Target, a bacterial protein with an acetyltransferase (GNAT) domain: MIDIRHELSEYLYNFGGNIGYSIRPSERRKGYAKEMLRLALPYCRDDLGLSKVMISCITGNEGSRKTIIANGGIYENTLHEPDEGIDLERYWISLC
Starting binder, a 64-residue minibinder: MDEEELLEIAEFFFNLMENIAKSYAEQIEKESSSKESKKKMKDFEKKLSKIFEKIFKLVLKKLN

The predicted pose of the binder on its target:
């Protein structure tokens, strides 16, 4: 497991959620992603004190989009990732 | 569960961890002074691996 907090500080502003777009889930992955997000939200609120969480999905990834929306995701914007030629849809989930 | 499924789950957890870390960093930068933010990020690091371990185990249990 990599602790990349130091490496992330330079990228957080420009490509929030970029790592999340690099993997295209199968149907089993979509089940994993749905459950992971559902289970993570209470810990983010209760243990970490977060009031909202940014989650992104690649445009066209309807399974991820549906999972985000089902968990209360509110669309913010779409970023174009120039190196990969893809668009990332960014959502916020309110925890409060 | 086979090795391939474990790798898929680990990839999802890694990506989720990065999204959570970014969200937390943005929140504390808006809500705290620079010195307070540094302390909060240190505390977050201590909690992060424990939270991910718990979530990982729960996901594996539900998918078995």
């Amino acid at each position: 497991m990599i602790d990349i907090r130091h490496e992330l500080s330079e990228y957080l502003y420009n490509f929030g959620g970029n790592i999340g777009y690099s993997i295209r889930p199968s149907e089993r992955r979509k089940g994993y992603a749905k459950e992971m997000l559902r289970l993570a939200l209470p810990y983010c609120r209760d243990d970490l004190g977060l009031s909202k969480v940014m989650i992104s999905c690649i445009t066209g990834n309807e399974g991820s989009r549906k999972t985000i929306i089902a968990n209360g995701g509110i669309y913010e914007n779409t970023l174009h990732e120039p190196d990969e030629g893809i668009d990332l849809e960014r959502y916020w989930i309110s925890l409060c | 569960m086979d090795e391939e499924e474990l790798l898929e789950i680990a990839e999802f957890f890694f990506n989720l961890m990065e999204n959570i870390a970014k969200s937390y960093a943005e929140q504390i930068e808006k809500e705290s002074s620079s010195k307070e933010s540094k302390k909060k990020m240190k505390d977050f690091e201590k909690k992060l691996s424990k939270i991910f371990e718990k979530i990982f185990k729960l996901v594996l249990k539900k998918l078995n």

The site on the target is built mostly from helices. One stretch runs from Tyr32 to Tyr43 and offers Ala33, Met36, Leu37, Leu39 and Ala40 as greasy surface, with Glu35 and Arg38 adding charge. Nearby are Leu48, the loop residue Leu50, and a strand from Val53 to Ser56 whose backbone can hydrogen-bond. Arg28 and Arg29 lie at one edge. The starting binder met this surface with two helices. In helix 1, Ile9, Phe12, Phe13 and Leu16 covered the target's Tyr32, Met36 and Leu37, while Ser23 and Gln27 made polar contacts further along. In helix 2, Phe44, Ile51, Ile55 and Leu58 covered Leu48, Tyr43, Ala40 and Leu39, and Lys62 paired with Glu35.

Everything below about structure and binding is computed; nothing was measured at the bench. Each variant was built from the working design, meaning the best one so far, and compared with it.

The first variant put tyrosine in place of Phe12, leucine in place of Tyr24 and methionine in place of Ile55. It probably bound as strongly as the starting design, by prediction, so the working design didn't change. Phe12 had sat against the target's Met36; Tyr12 touched Ala33 as well. Leu24 kept Tyr24's contact with Leu50, and Met55 held Ala40 and Tyr43 but let go of Leu39. The swaps were all between sizeable, largely nonpolar side chains, which may be why little changed.

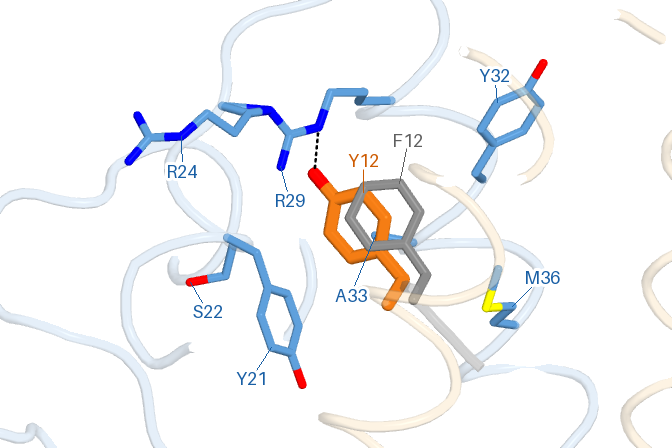
Close-up of tyrosine in place of Phe12, with the old side chain in gray, the new one in orange and target residues, including Arg29, Tyr32, Ala33 and Met36, in blue. The close-ups each come from a single predicted structure, whose polar contacts are dashed; the description keeps to bonds found in a majority of the models.

Next came methionine in place of Glu5 with leucine in place of Phe13. In this variant, predicted recognition of the target was intact, no better and no worse, and the working design stayed. Glu5 had formed a salt bridge with the target's Arg28. Met5 gave that up and rested against Tyr32 instead, while Leu13 stayed on Met36. A greasy contact may have made up for the lost charge pair.

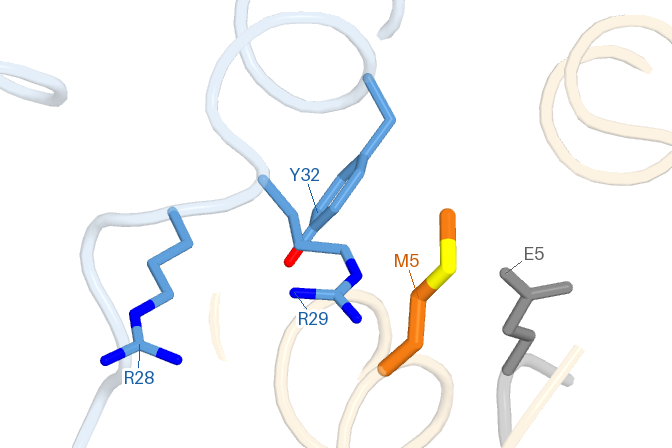
Close-up of methionine in place of Glu5, near the target's Arg28, Arg29 and Tyr32.

Then a single swap, phenylalanine in place of Ser23. Computed for it: weaker binding to the target, so it was dropped. Ser23 is on helix 1, where its side chain hydrogen-bonded to the backbone of the target's Met54. The model couldn't place Phe23 reliably, so its new contacts are unknown. The likely trouble is size, since a bulky ring replaced a very small side chain facing the strand.

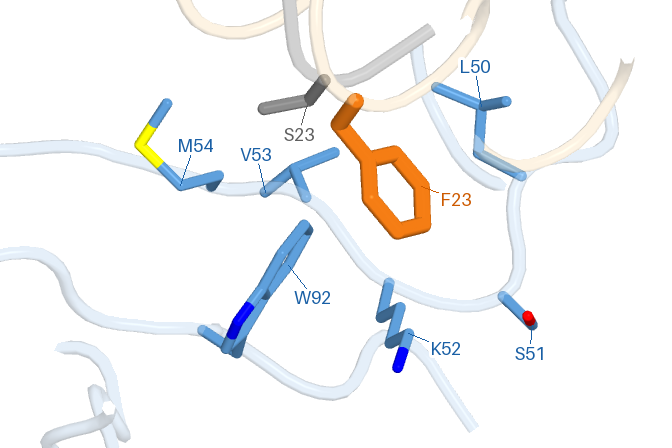
Close-up of phenylalanine in place of Ser23, with the target's Leu50, Val53, Met54 and Trp92 among the residues drawn.

The same position came up again, with tyrosine in place of Ser23 and isoleucine in place of Leu16. The predicted effect on binding was unfavorable, and the working design was kept. Leu16 had covered Met36 and Leu37 on the target. Neither new side chain had a dependable position in the model. Tyrosine does carry a hydroxyl, as serine does, but it is far larger, so bulk at 23 again looks like a plausible problem. The isoleucine could have contributed too.

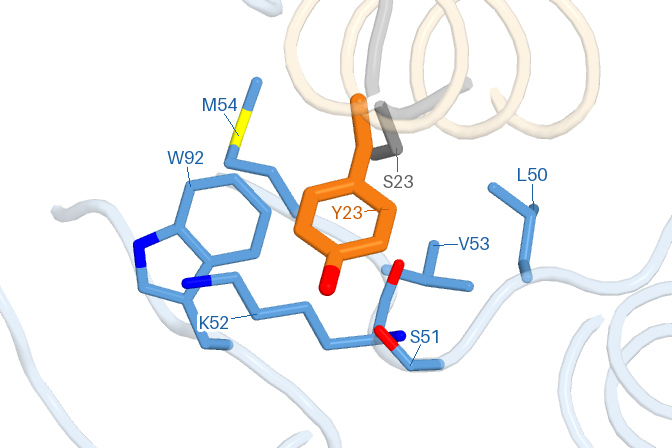
Close-up of tyrosine in place of Ser23, the variant laid onto the earlier design's pose, near the target's Val53, Met54 and Trp92.

Here's the takeaway for arginine in place of Ala25: predicted binding held steady, and the working design carried on unchanged. Neither Ala25 nor Arg25 had a lasting contact with the target. The binder did shift a little, and its Glu5 came to rest against the target's Tyr32. A side chain that doesn't touch the target would be expected to matter little.

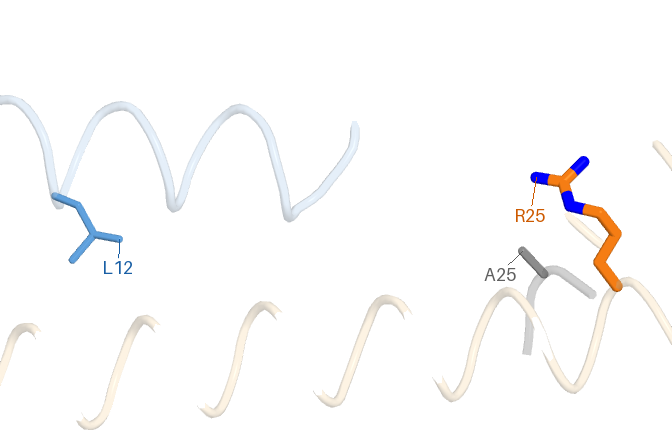
Close-up of arginine in place of Ala25, with the target's Leu12 drawn.

Another variant combined tyrosine in place of Phe12 with glycine in place of Ala25. Against the working design it tied on predicted affinity, and it wasn't carried forward. This time the model was unsure where either new residue sat, so there are no contacts to explain the tie.

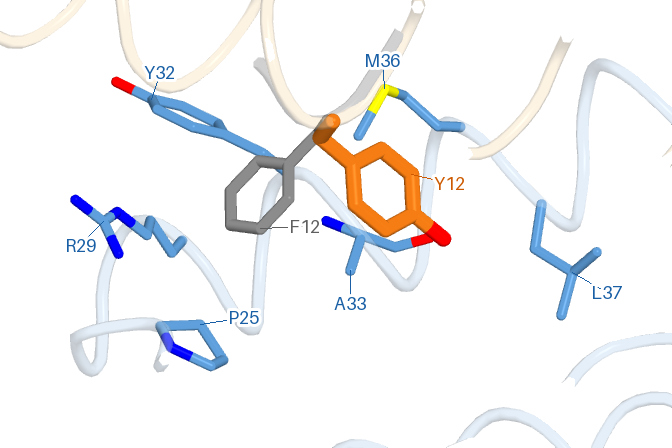
Close-up of tyrosine in place of Phe12, the variant laid onto the earlier design's pose, with the target's Arg29, Ala33, Met36 and Leu37 among the residues drawn.

Tyrosine in place of Phe12 also appeared alongside arginine in place of Lys47. That variant probably bound as strongly as the working design, according to the model, and replaced nothing. Tyr12 now leaned on the target's Arg29 and Ala33 rather than Met36. Arg47, on helix 2, did what Lys47 had done: it hydrogen-bonded to the backbone of Asp47 on the target and lay against Leu48. Both are long and positively charged, which fits the unchanged contacts.

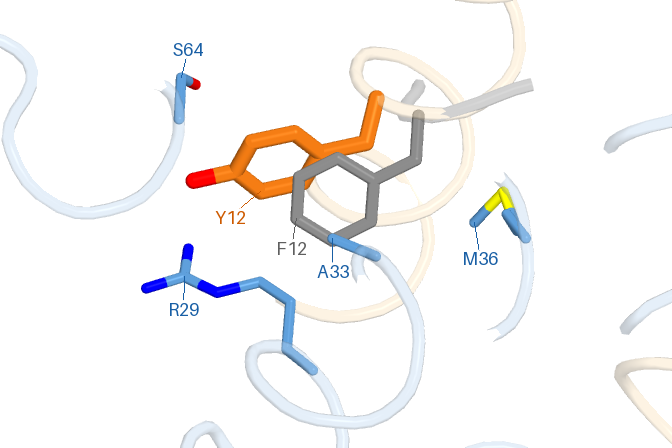
Close-up of tyrosine in place of Phe12, the old binder laid onto the new pose, near the target's Arg29, Ala33, Met36 and Ser64.

The following variant had aspartate in place of Glu5, glutamine in place of Phe13 and arginine in place of Ala25. Predicted recognition of the target was better, and this became the working design. Asp5 formed salt bridges with both Arg28 and Arg29 of the target, where Glu5 had reached only Arg28. Gln13 stayed on Met36, and Arg25 again had no steady contact. The pose moved, bringing the binder's Phe52 onto Ala40. The extra charge pairing may have helped, but the three swaps weren't separated.

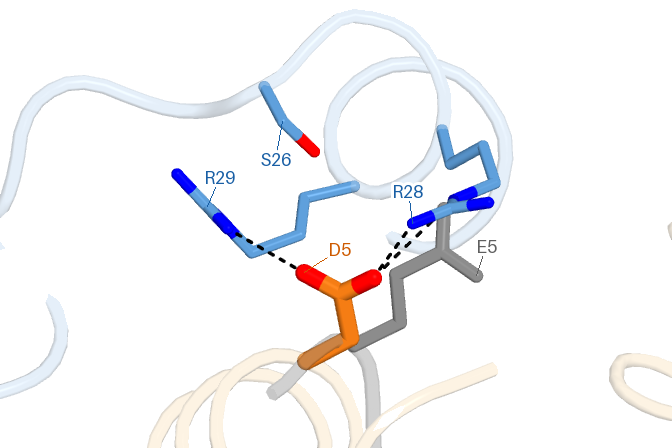
Close-up of aspartate in place of Glu5, the old binder laid onto the new pose, near the target's Ser26, Arg28 and Arg29.

On that new background, asparagine replaced Glu8, tyrosine replaced Ile51 and methionine replaced Lys62. Computed for this trio: weaker binding, so it went no further. Asn8 and Met62 still touched the target's Arg29 and Glu35, but the salt bridges Glu8 and Lys62 had made there were gone. Tyr51 kept Tyr43, lost Leu48 and gained a hydrogen bond to the backbone of Leu39. Losing two charge pairs is a reasonable suspect, though the swaps can't be told apart.

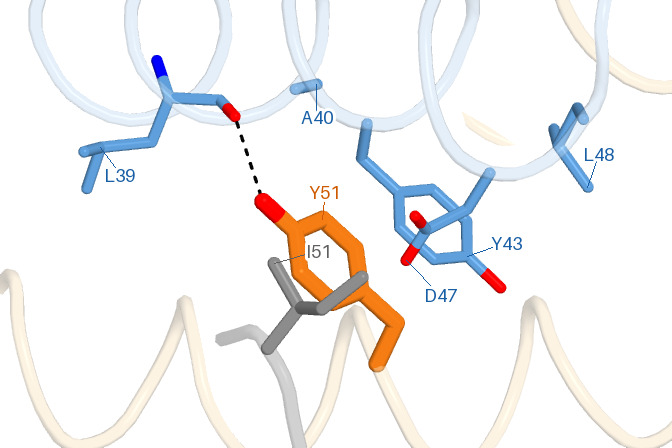
Close-up of tyrosine in place of Ile51, with the target's Leu39, Ala40, Tyr43, Asp47 and Leu48 among the residues drawn.

Glutamine in place of Lys22 and lysine in place of Tyr24 were tried together. The predicted effect on binding was null, and the working design stood. Lys22 had touched the target's Leu12, and Gln22 didn't. Lys24 still lay along Leu50, as Tyr24 had. The pose shifted, costing Gln27 its contacts with Gly49, Leu50 and the backbone of Ser51, while Lys47 regained a hydrogen bond to the backbone of Asp47. These gains and losses may have roughly cancelled.

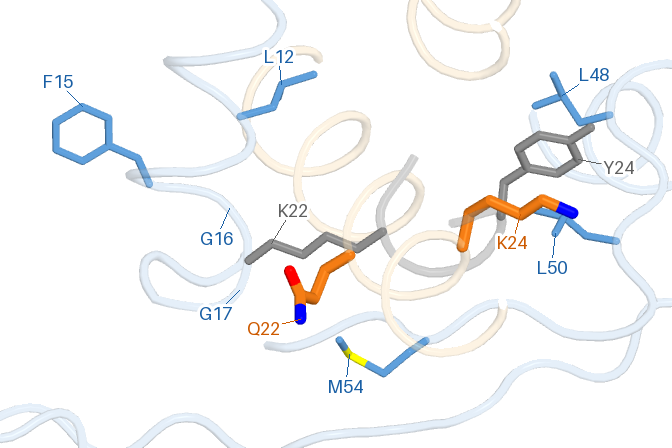
Close-up of glutamine in place of Lys22 and lysine in place of Tyr24, with the target's Leu12, Leu48, Leu50 and Met54 among the residues drawn.

For glutamate in place of Asn15 plus leucine in place of Glu53, the takeaway was that predicted binding deteriorated, and the variant was set aside. Asn15 had only grazed the target's Gly20, and Glu15 had no steady contact at all. Leu53 picked up Ile4, which Glu53 had not touched. Meanwhile the binder's Gln27 lost its hydrogen bonds to Ser51 and its contact with Leu50. That polar loss may have outweighed the new greasy contact.

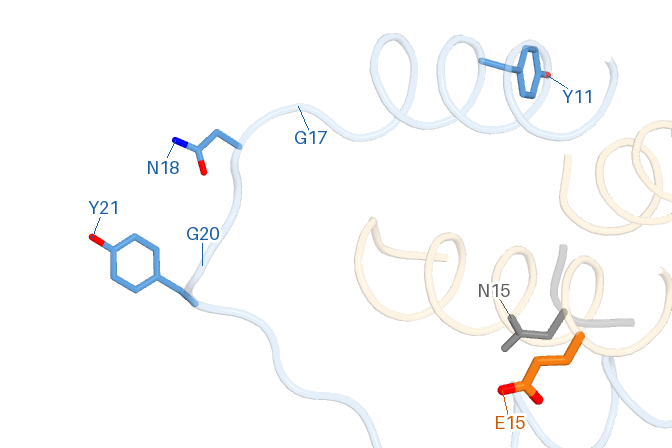
Close-up of glutamate in place of Asn15, near the target's Tyr11, Gly17, Asn18, Gly20 and Tyr21.

Leucine in place of Ile9 was a single swap. Against the working design, it won on predicted affinity and took over as the new one. Ile9, on helix 1, had rested on the target's Tyr32; Leu9 reached both Tyr32 and Met36. The two side chains are equally greasy but differently branched, and the leucine shape may simply suit this patch better.

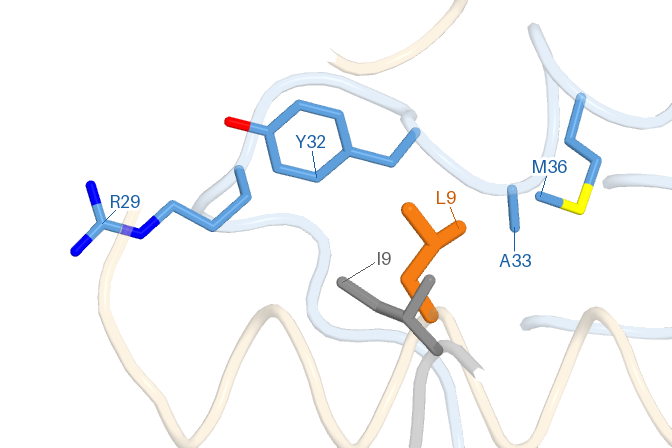
Close-up of leucine in place of Ile9, near the target's Arg29, Tyr32, Ala33 and Met36.

With arginine in place of Glu45, the variant probably bound as strongly as the working design, again by prediction, and wasn't adopted. Position 45 is on helix 2 and had no steady target contact with either residue, so even a reversed charge might be expected to do little. The pose shifted and Asp5 lost its salt bridge with Arg29, without a predicted penalty.

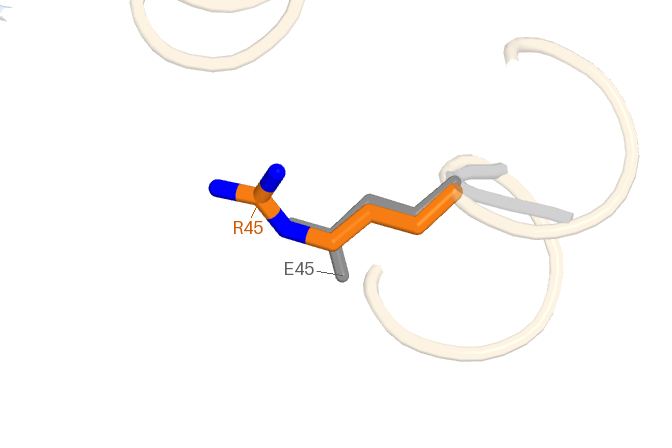
Close-up of arginine in place of Glu45, the old binder laid onto the new pose, with no target residue close enough to be drawn.

Tyrosine in place of Met17 and methionine in place of Leu63 came as a pair. Predicted recognition was poorer, and the working design remained. Position 17 had no steady target contact before or after. Leu63, near the end of helix 2, had sat on the target's Tyr32, and Met63 touched Glu35 too. Elsewhere, Phe52 came away from Met36 and Ala40, a greasy loss that may account for some of the drop.

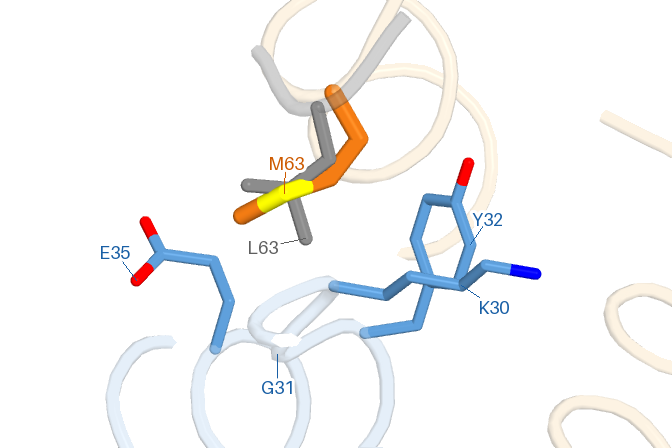
Close-up of methionine in place of Leu63, the old binder laid onto the new pose, near the target's Lys30, Gly31, Tyr32 and Glu35.

Position 23 returned with threonine in place of Ser23. Computed for this swap: unaltered binding, so the working design was retained. Thr23 kept the side-chain hydrogen bond to the backbone of Met54, though it lost serine's contact with Val53. Threonine is small and has a hydroxyl, which is probably why it was tolerated.

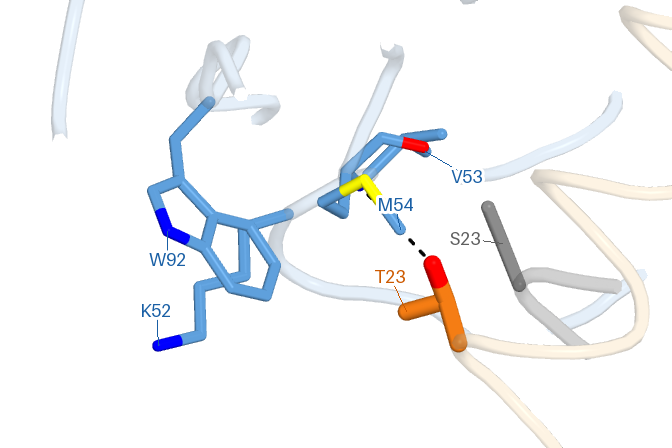
Close-up of threonine in place of Ser23, near the target's Lys52, Val53, Met54 and Trp92.

Finally, valine in place of Leu16 was paired with phenylalanine in place of Leu63. The predicted effect on binding was favorable, and by a large margin, so this variant became the working design. Val16 left Met36 and Leu37 for Ile55 on the strand. Phe63 covered Tyr32 and also met Glu35. The pose shifted, Phe12 gained Leu37 and Ile68, and Asp5 traded Arg29 for Tyr32. More aromatic surface at 63 may have helped, but nothing here separates it from the valine.

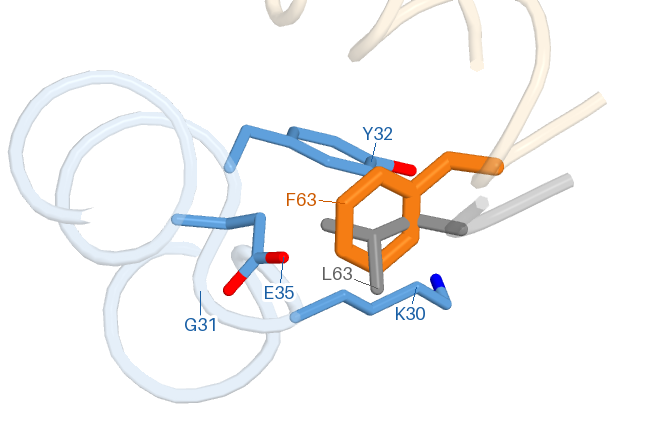
Close-up of phenylalanine in place of Leu63, near the target's Lys30, Gly31, Tyr32 and Glu35.

That last variant was the best of the series, predicted to bind far more strongly than the start: MDEEDLLELAEFQFNVMENIAKSYREQIEKESSSKESKKKMKDFEKKLSKIFEKIFKLVLKKFN

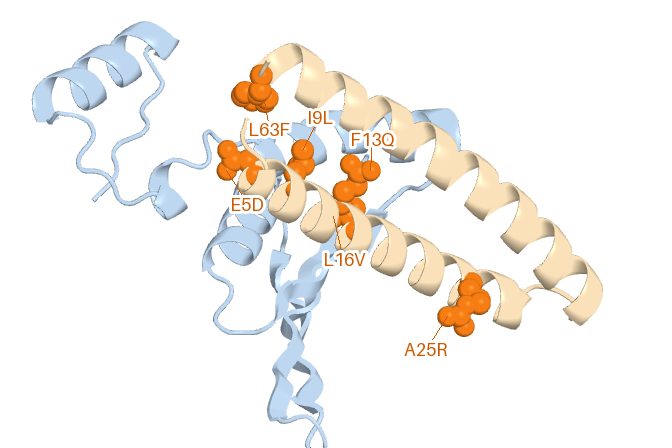
The whole final complex, with the target in pale blue, the binder in pale orange and the side chains that differ from the start as orange spheres.

So what does this target want? The predictions favor a greasy core on the target's helix from Tyr32 to Tyr43. In the final model, binder positions 9, 12, 52, 55, 59 and 63 carry it, with 44 and 51 reaching Leu48. Leucine at 9 has the cleanest support, as it was tested alone. Position 12 took phenylalanine or tyrosine about equally well. At 63, phenylalanine came with the large gain and methionine with a loss, but each had a partner swap. The same caution covers valine at 16, where isoleucine had appeared in a weaker variant.

Facing the strand, small and polar is the safer choice. Serine or threonine suited position 23, while phenylalanine alone was predicted to hurt. Asn15 and Asn19 hydrogen-bond to Ser56 in the final model, so they look worth keeping.

For charge, keep a lysine at 62 opposite Glu35; the variant that lost it did worse, though two other swaps came with it. An acid at 5 can pair with Arg28 and Arg29, but methionine there was tolerated, so it looks helpful at most. Position 24 accepted quite different side chains, and 25 and 45 hardly mattered when changed alone. Above all, avoid bulk at 23, and be wary of swaps that pull Phe52 or Gln27 off the target.